# Mutating a helical minibinder against UPF0260 protein OG2516_17096

The surface our binder covers is strongly acidic, with a few hydrophobic side chains set among the carboxylates. It belongs to UPF0260 protein OG2516_17096, from Pseudomonadota. All the structures here are models, so every effect on binding is a prediction rather than a measurement.

Here is the target: MPTAPAPARCSPMSDADDDPIPRDGLREGYWRDTPLTRMSAREWEALCDGCGKCCLNKLEDEESGEVALTRVACRLLDDASCRCAQYEIRHHFVPDCIRLTPATIPEHLYWLPQTCAYRLVHEGRDLFHWHPLISGTPETVHAAGVSVRGLTVPEFEVAEDEWEDHIIEEP

And here is the starting binder, 76 residues long: LSQREQDMIEFFKLFQRYIRYYERYRRLVRELIEAIQSPNRDEAEIKRLIRRIKRTIRMMEITIRKMRRVEAAIMQ

Predicted structure:
């Protein structure tokens, strides 16, 4: 299930700016004092840290409801960027892909990653230091070991009855 | 609470989680044996039980790995 895309790069990079996060249209520090329901669409999309965890397939225990995370990734996930390759038309390929909105977050807390910015802000918590909005670069989520980069296998390569062999600890 | 005390509490919570998985594993193995021995074997049920056992084992392995990391932090 893809999350919001990374903020778009809108200008040429200089050697002094190691992959800066575009901030036009974002109120300074907005994640700390703006309710999720009052964020602009741009502010909402910029909250995604790019970890890629929501695009991993999950196994739910039929008795307890507990969720196990697998490394078996949605076919649309780009493992290098940890972003959805076809975000705008993702529902054409993956009809059941989750549409996360401020109103639906409570329904998804049971499976949302522990580090997910949408969970953190919903819970009144600050972003981690590695979040691109804090660090200024999209690479720090990967360097912190929080993303799925390099950990995945595409879902078309794994039979569904073999997914248990691919269960992982949430990075 | 101090960091060490927080780590000790976390270790204990992980241990309790491991015990719950171990108890589930034992129950599922018992159910699998009964399903195999049934005169009216349901192969789909047997496959479901095997998959659940595999999931439980993986969760036990993950929990143990977390416990080892927390133990290492306590021993620093």
């Amino acid at each position: 299930m893809p999350t919001a895309p990374a903020p778009a790069r809108c200008s040429p990079m200089s050697d002094a700016d190691d992959d800066p996060i575009p901030r036009d249209g974002l109120r300074e520090g907005y994640w700390r004092d703006t309710p999720l329901t009052r964020m602009s669409a741009r502010e909402w999309e910029a909250l995604c840290d790019g970890c890629g965890k929501c695009c991993l397939n999950k196994l739910e225990d039929e008795e307890s409801g507990e969720v196990a995370l697998t490394r078996v990734a949605c076919r649309l996930l780009d493992d290098a960027s940890c972003r959805c390759a076809q975000y705008e038309i993702r529902h054409h390929f993956v009809p059941d892909c989750i549409r996360l909105t401020p109103a639906t977050i409570p329904e998804h807390l049971y499976w949302l990653p522990q580090t997910c910015a949408y969970r953190l802000v919903h819970e009144g918590r600050d972003l981690f230091h590695w979040h691109p909005l804090i660090s200024g670069t999209p690479e720090t989520v990967h360097a912190a070991g929080v993303s799925v980069r390099g950990l995945t296998v595409p879902e078309f390569e794994v039979a569904e009855d073999e997914w248990e062999d691919h269960i992982i600890e949430e990075p | 609470l101090s960091q060490r005390e927080q780590d000790m509490i976390e270790f204990f919570k992980l241990f309790q989680r491991y015990i719950r998985y171990y108890e589930r594993y034992r129950r599922l193995v018992r159910e699998l044996i009964e399903a195999i021995q049934s005169p009216n074997r349901d192969e789909a049920e047997i496959k479901r039980l095997i998959r659940r056992i595999k999931r439980t084992i993986r969760m036990m392995e993950i929990t143990i790995r977390k416990m080892r990391r927390v133990e290492a932090a306590i021993m620093q």

On the target, strands present Leu59, Asp61, Glu66 and Ala68, with Glu62 and Glu63 in a loop between them. Helical segments supply Glu160, Asp161, Glu164 and Asp165, followed by a loop carrying Ile167, Ile168 and Glu169. The binder meets this surface with two helices rich in arginine and lysine. Mutations are always in the binder, and we compare each mutant with the parent, the best design up to that point.

## R52Y/I62M

On the second helix, Arg52 forms salt bridges with the target's Glu62 and Glu63, while Ile62 rests against the target's Ile168 and Glu169. With both replaced, predicted binding is greatly reduced, and the model cannot place the binder reliably. Losing a positive charge beside an acidic loop is a plausible cause, but the more flexible methionine could also contribute.

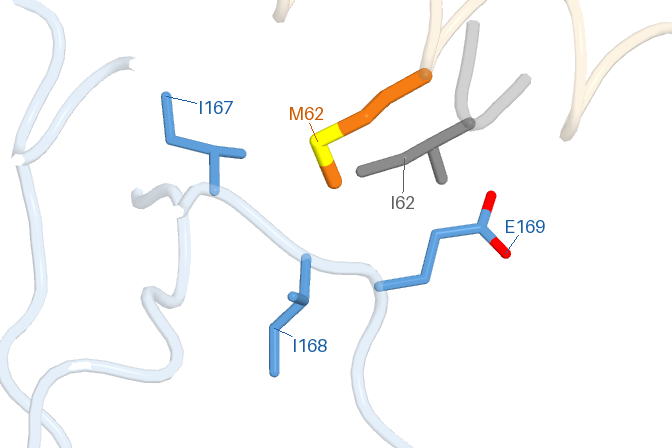
I62M beside the target's Ile167, Ile168 and Glu169, with the old side chain gray, the new one orange and target residues blue. In every panel, a dashed line is a polar contact in that particular model; the description keeps to bonds found in a majority of the models.

## R24Q/R55F

Arg24, on the first helix, pairs with the target's Asp61 and Glu66. Arg55, on the second, lies against the target's Leu59 and Ile167 and pairs with Glu164. Predicted binding is improved, and this mutant becomes the parent.

Gln24 hydrogen-bonds to Asp61, and Phe55 spreads across the target's Leu59, Glu60, Asp61, Ala68 and Ile167. The binder's Tyr21 also gains contact with Glu66, and its Arg48 pairs with Glu62. An aromatic ring probably suits this hydrophobic patch, although we cannot divide the credit between the mutations.

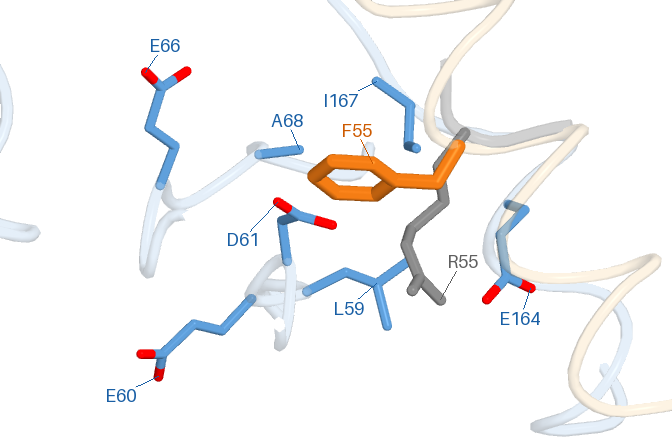
R55F among the target's Leu59, Asp61, Ala68, Glu164 and Ile167.

## F55V/R65L

Now Phe55 leaves that patch, and Arg65 gives up a salt bridge to the target's Glu169. Predicted binding is sharply reduced. Val55 reaches only the target's Glu164 and Ile167, and Leu65 finds no lasting partner. Valine seems too short to span the patch, and the lost charge may add to the cost.

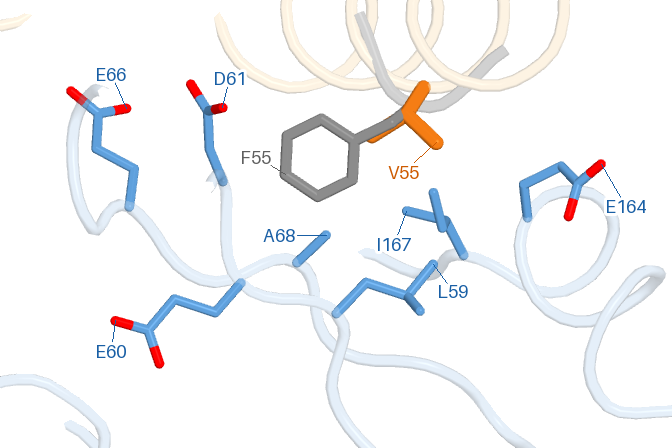
F55V with the target's Leu59, Ala68, Glu164 and Ile167.

## R20L/R69L

Arg20, on the first helix, pairs with the target's Glu66, and Arg69, late in the second, with Glu169. Two leucines leave predicted binding reduced. Neither engages the target, and the binder's Lys47 loses its salt bridge to Asp161, though Arg52 gains one to Asp61. Leucine presumably offers little to a carboxylate.

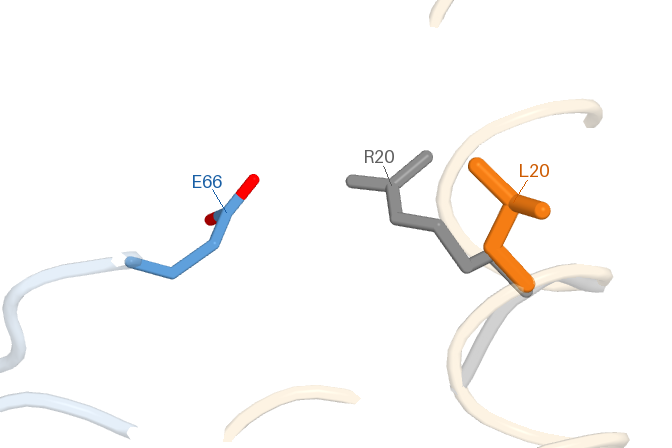
R20L near the target's Glu66.

## R20Y/K47N

Arg20 again surrenders its pairing with Glu66, this time alongside Lys47, the second-helix partner of the target's Asp161. Predicted binding is reduced. Tyr20 hydrogen-bonds to the target's Asp61 and touches Ser64, but Gln24 loses its own bond to Asp61, and Asn47 makes no stable contact. The new interactions apparently do not repay the lost ones.

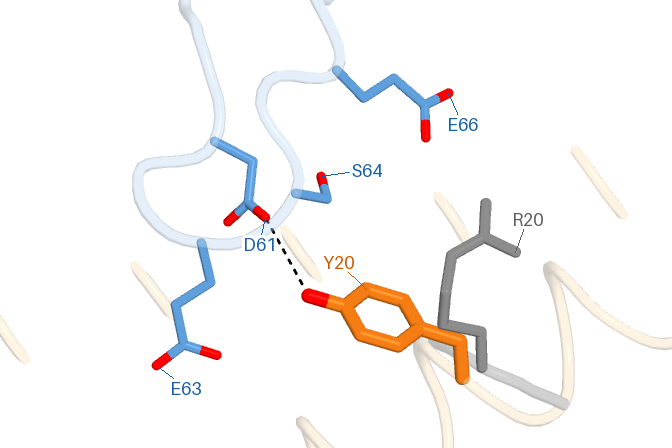
R20Y with the target's Asp61, Glu63, Ser64 and Glu66.

## Q24A/R27L

On the first helix, Gln24 hydrogen-bonds to the target's Asp61, and Arg27 pairs with Glu63. This mutant shows reduced predicted binding. Both new side chains lose touch with the target, and extra contacts from the binder's Arg52 do not make up the difference. This acidic edge likely prefers polar partners.

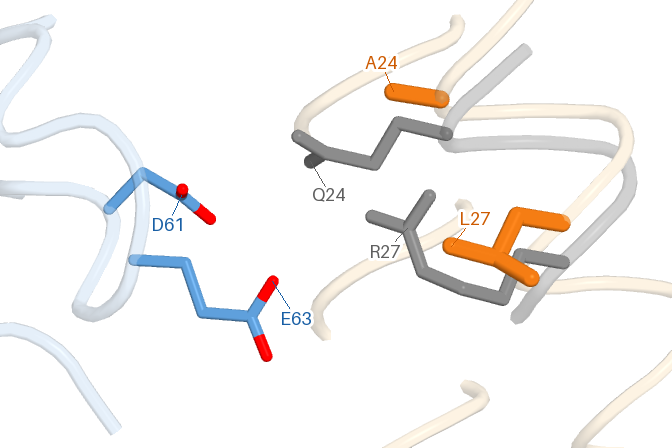
Q24A/R27L opposite the target's Asp61 and Glu63.

## K54G/R65Y

Lys54, midway along the second helix, lies against the target's Glu164 and pairs with Asp165, while Arg65 is a partner of Glu169. Here predicted binding is greatly reduced, and no dependable binding mode emerges. Two positive charges are gone, and glycine tends to destabilize a helix, so either effect could be responsible.

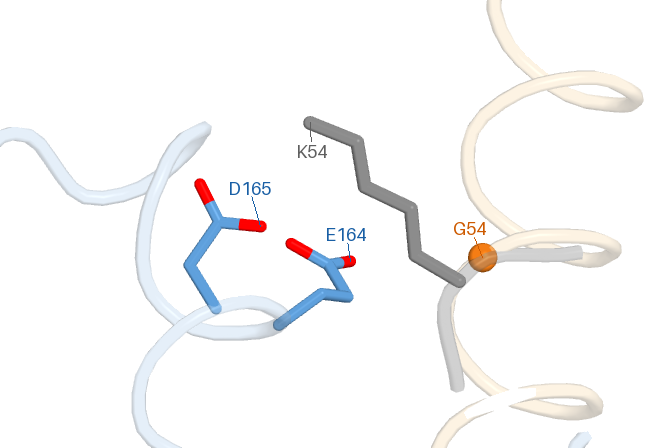
K54G beside the target's Glu164 and Asp165.

## R26F/R68E

Neither Arg26, on the first helix, nor Arg68, on the second, has a lasting contact with the target. Predicted binding is improved, and we carry both mutations forward in the new parent. The binder's Phe26 and Glu68 also stay clear of the target, so the contacts do not explain the gain.

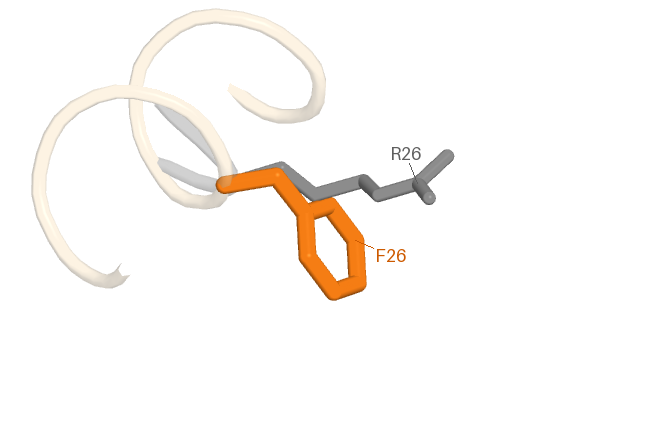
R26F, with no target residue close enough to draw.

## F55Q/I62K

These second-helix mutations replace Phe55, on the target's Leu59, Ala68 and Ile167, and Ile62, on its Ile168 and Glu169. The result is a large reduction in predicted binding, with no trustworthy placement of the binder. Lysine might seem a good match for Glu169, but making both positions polar probably sacrifices important hydrophobic packing.

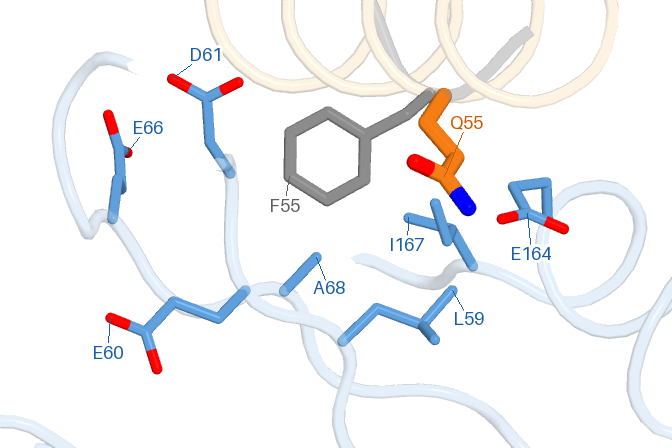
F55Q laid onto the parent's pose, with the target's Leu59, Asp61, Ala68 and Ile167.

## Q37E

Gln37 sits at the end of the first helix, without a regular partner on the target. Predicted binding is essentially unchanged, so we keep the parent. Glu37 makes no stable contact either, and its charge is probably too remote to matter.

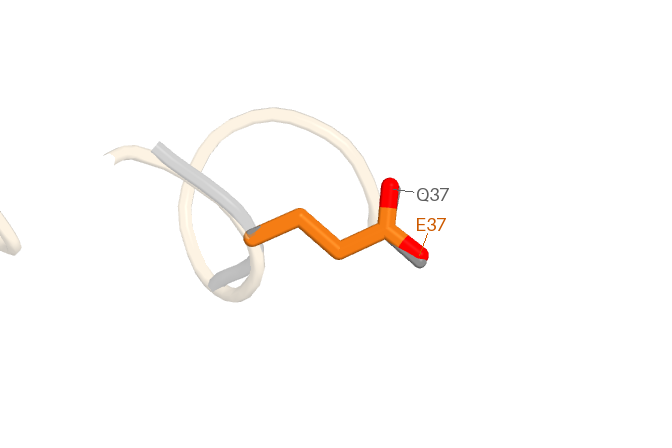
Q37E, with no target residue within drawing range.

## Y21K/F55N

Tyr21, on the first helix, hydrogen-bonds to the target's Glu66, and Phe55 covers the hydrophobic patch. Predicted binding is steeply reduced, and the model settles on no convincing complex. Small, polar asparagine is unlikely to cover what the ring does. That fits the valine and glutamine mutants, but each includes a second mutation.

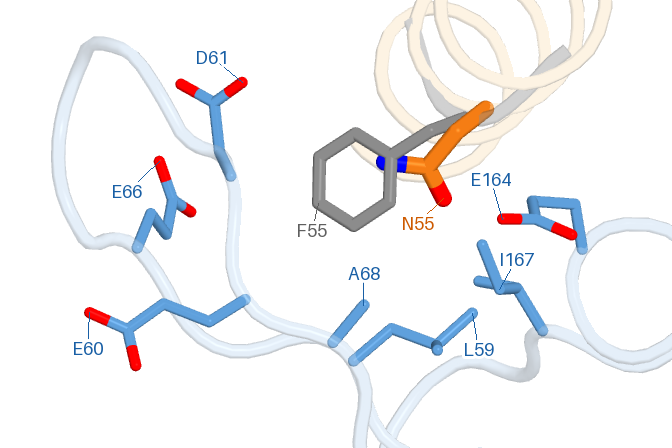
F55N laid onto the parent's pose, among the target's Leu59, Ala68, Glu164 and Ile167.

## K13E

Lys13, on the first helix, has no persistent target contact. Reversing its charge leaves predicted binding about the same, and the parent stays. Glu13 remains off the interface, while the binder's Met59 picks up contact with the target's Ala68. Charge seems to matter mainly where it has a nearby partner.

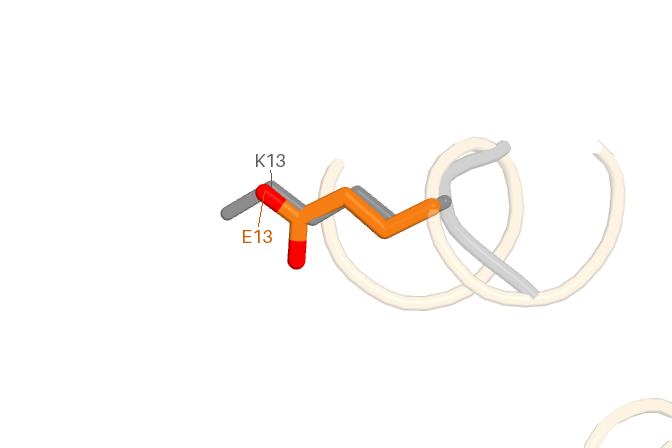
K13E, with no target residue near enough to show.

## R17Y/R58W

Arg17, on the first helix, pairs with the target's Glu66, and Arg58, on the second, leans on Ile167. With aromatics at both, predicted binding is greatly reduced. Trp58 still touches Ile167, but Tyr17 has no firm contact. The binder's Tyr21 and Gln24 lose their hydrogen bonds, and its Ile62 leaves the target's Ile168. Tryptophan's bulk may shift the binder, or the missing salt bridge may loosen it.

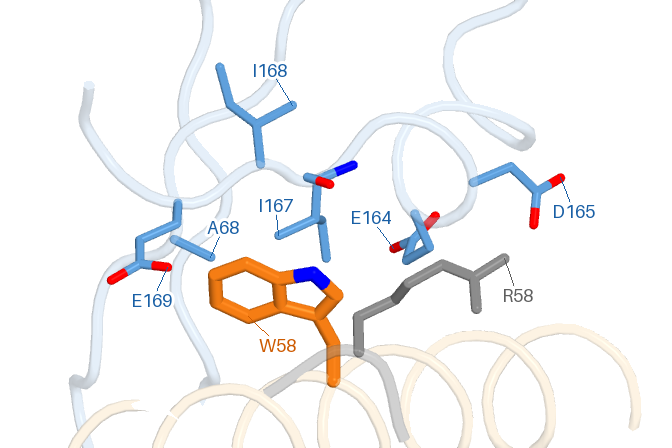
R58W with the target's Glu164, Asp165, Ile167 and Ile168.

## K66V/R69I

Late in the second helix, Lys66 rests against the target's Glu169, and Arg69 forms a salt bridge with it. Predicted binding is reduced. Neither branched replacement holds on to the target, although the binder's Arg65 pairs with Glu169 and its Met59 touches Ala68. As with the mutant containing R69L, the likely lesson is that Glu169 favors long, basic neighbors.

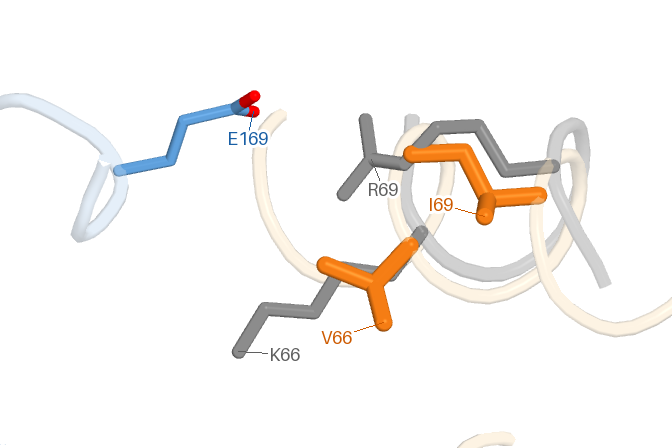
K66V/R69I near the target's Glu169.

## R58A

This time Arg58, resting on the target's Ile167, changes alone. Predicted binding is improved, giving us a new parent. Ala58 keeps the contact with Ile167, and because it is the only mutation, it earns the credit. The arginine has no salt bridge to lose, and a compact, helix-favoring residue may fit better here. That reading also agrees with the tryptophan mutant.

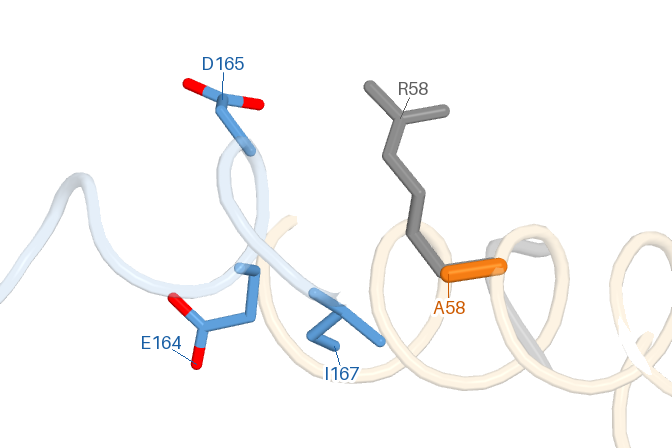
R58A with the target's Glu164, Asp165 and Ile167.

## F11Y/E61R

The binder's Phe11 and Glu61, one on each helix, lack stable target contacts. We see predicted binding virtually unchanged and retain the parent. Tyr11 and Arg61 find no partners, though Phe55 adds contact with the target's Glu60. Extra positive charge away from the interface seems to buy little.

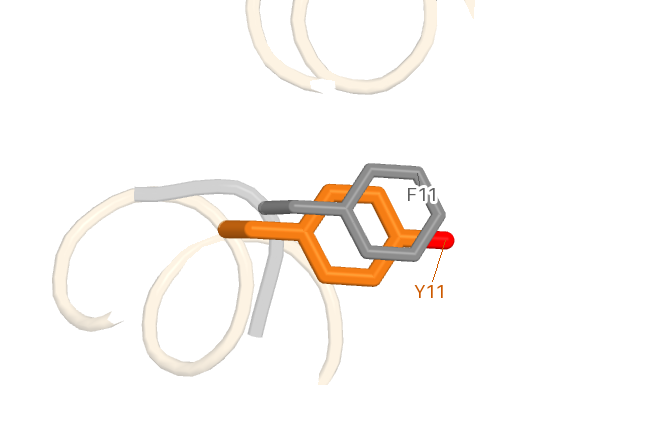
F11Y, with no target residue close enough to appear.

## K54A/M59F

On the second helix, Lys54 engages the target's Glu164 and Asp165, while Met59 only grazes its Ala68 and Ile167. Predicted binding is strongly reduced. Phe59 settles against the target's Glu66 and Ala68, but Ala54 merely brushes Glu164 and cannot pair with Asp165. Together with the glycine mutant, this suggests that Lys54 matters, although the new ring could also crowd the interface.

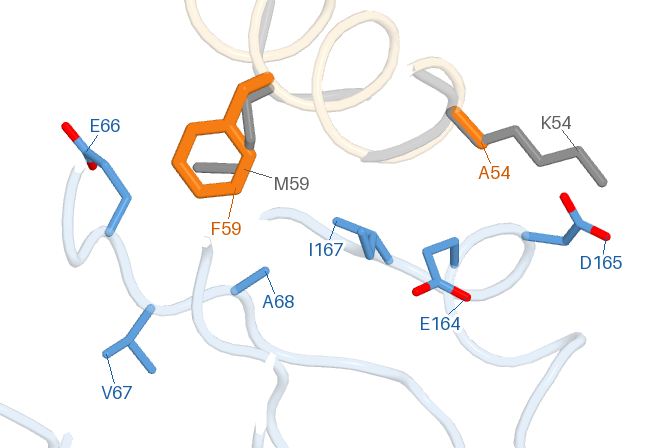
K54A/M59F with the target's Glu66, Ala68, Glu164, Asp165 and Ile167.

## What this target wants

The best design carries R24Q/R26F/R55F/R58A/R68E. Its predicted binding is greatly improved over the start, and its interface is modeled with confidence.

Its sequence is: LSQREQDMIEFFKLFQRYIRYYEQYFRLVRELIEAIQSPNRDEAEIKRLIRRIKFTIAMMEITIRKMERVEAAIMQ

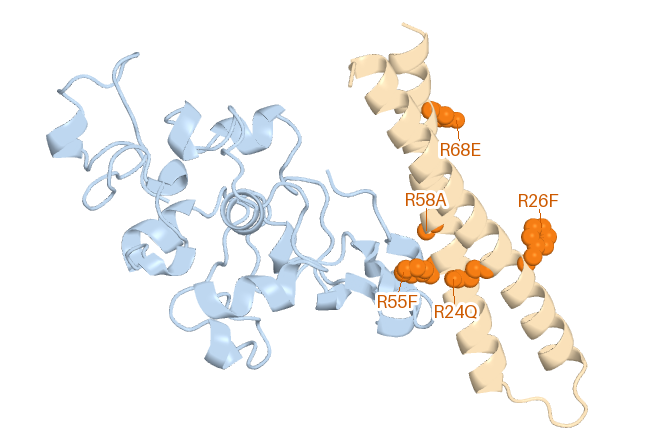
The whole final complex, with the target pale blue, the binder pale orange and side chains that differ from the start as orange spheres.

The predictions favor a hydrophobic center on the binder's second helix: an aromatic Phe55 over the target's Leu59, Ala68 and Ile167, a small Ala58 against Ile167, and an aliphatic Ile62 on Ile168.

Around it, they favor basic side chains that reach particular carboxylates. The binder's Lys47, Arg51 and Lys54 meet the target's Asp161, Glu164 and Asp165. Its Arg27, Arg48 and Arg52 serve the target's Asp61 to Glu63, and its Lys66 and Arg69 face Glu169. On the first helix, Arg17 and Tyr21 hold the target's Glu66, while Gln24 hydrogen-bonds to Asp61.

The models argue against valine or a neutral polar residue at binder position 55, bulk at 58, shortening Lys54, and trading salt bridges for hydrophobic side chains. Most of this evidence comes from paired mutations, so the clearest single preference is for alanine over arginine at 58.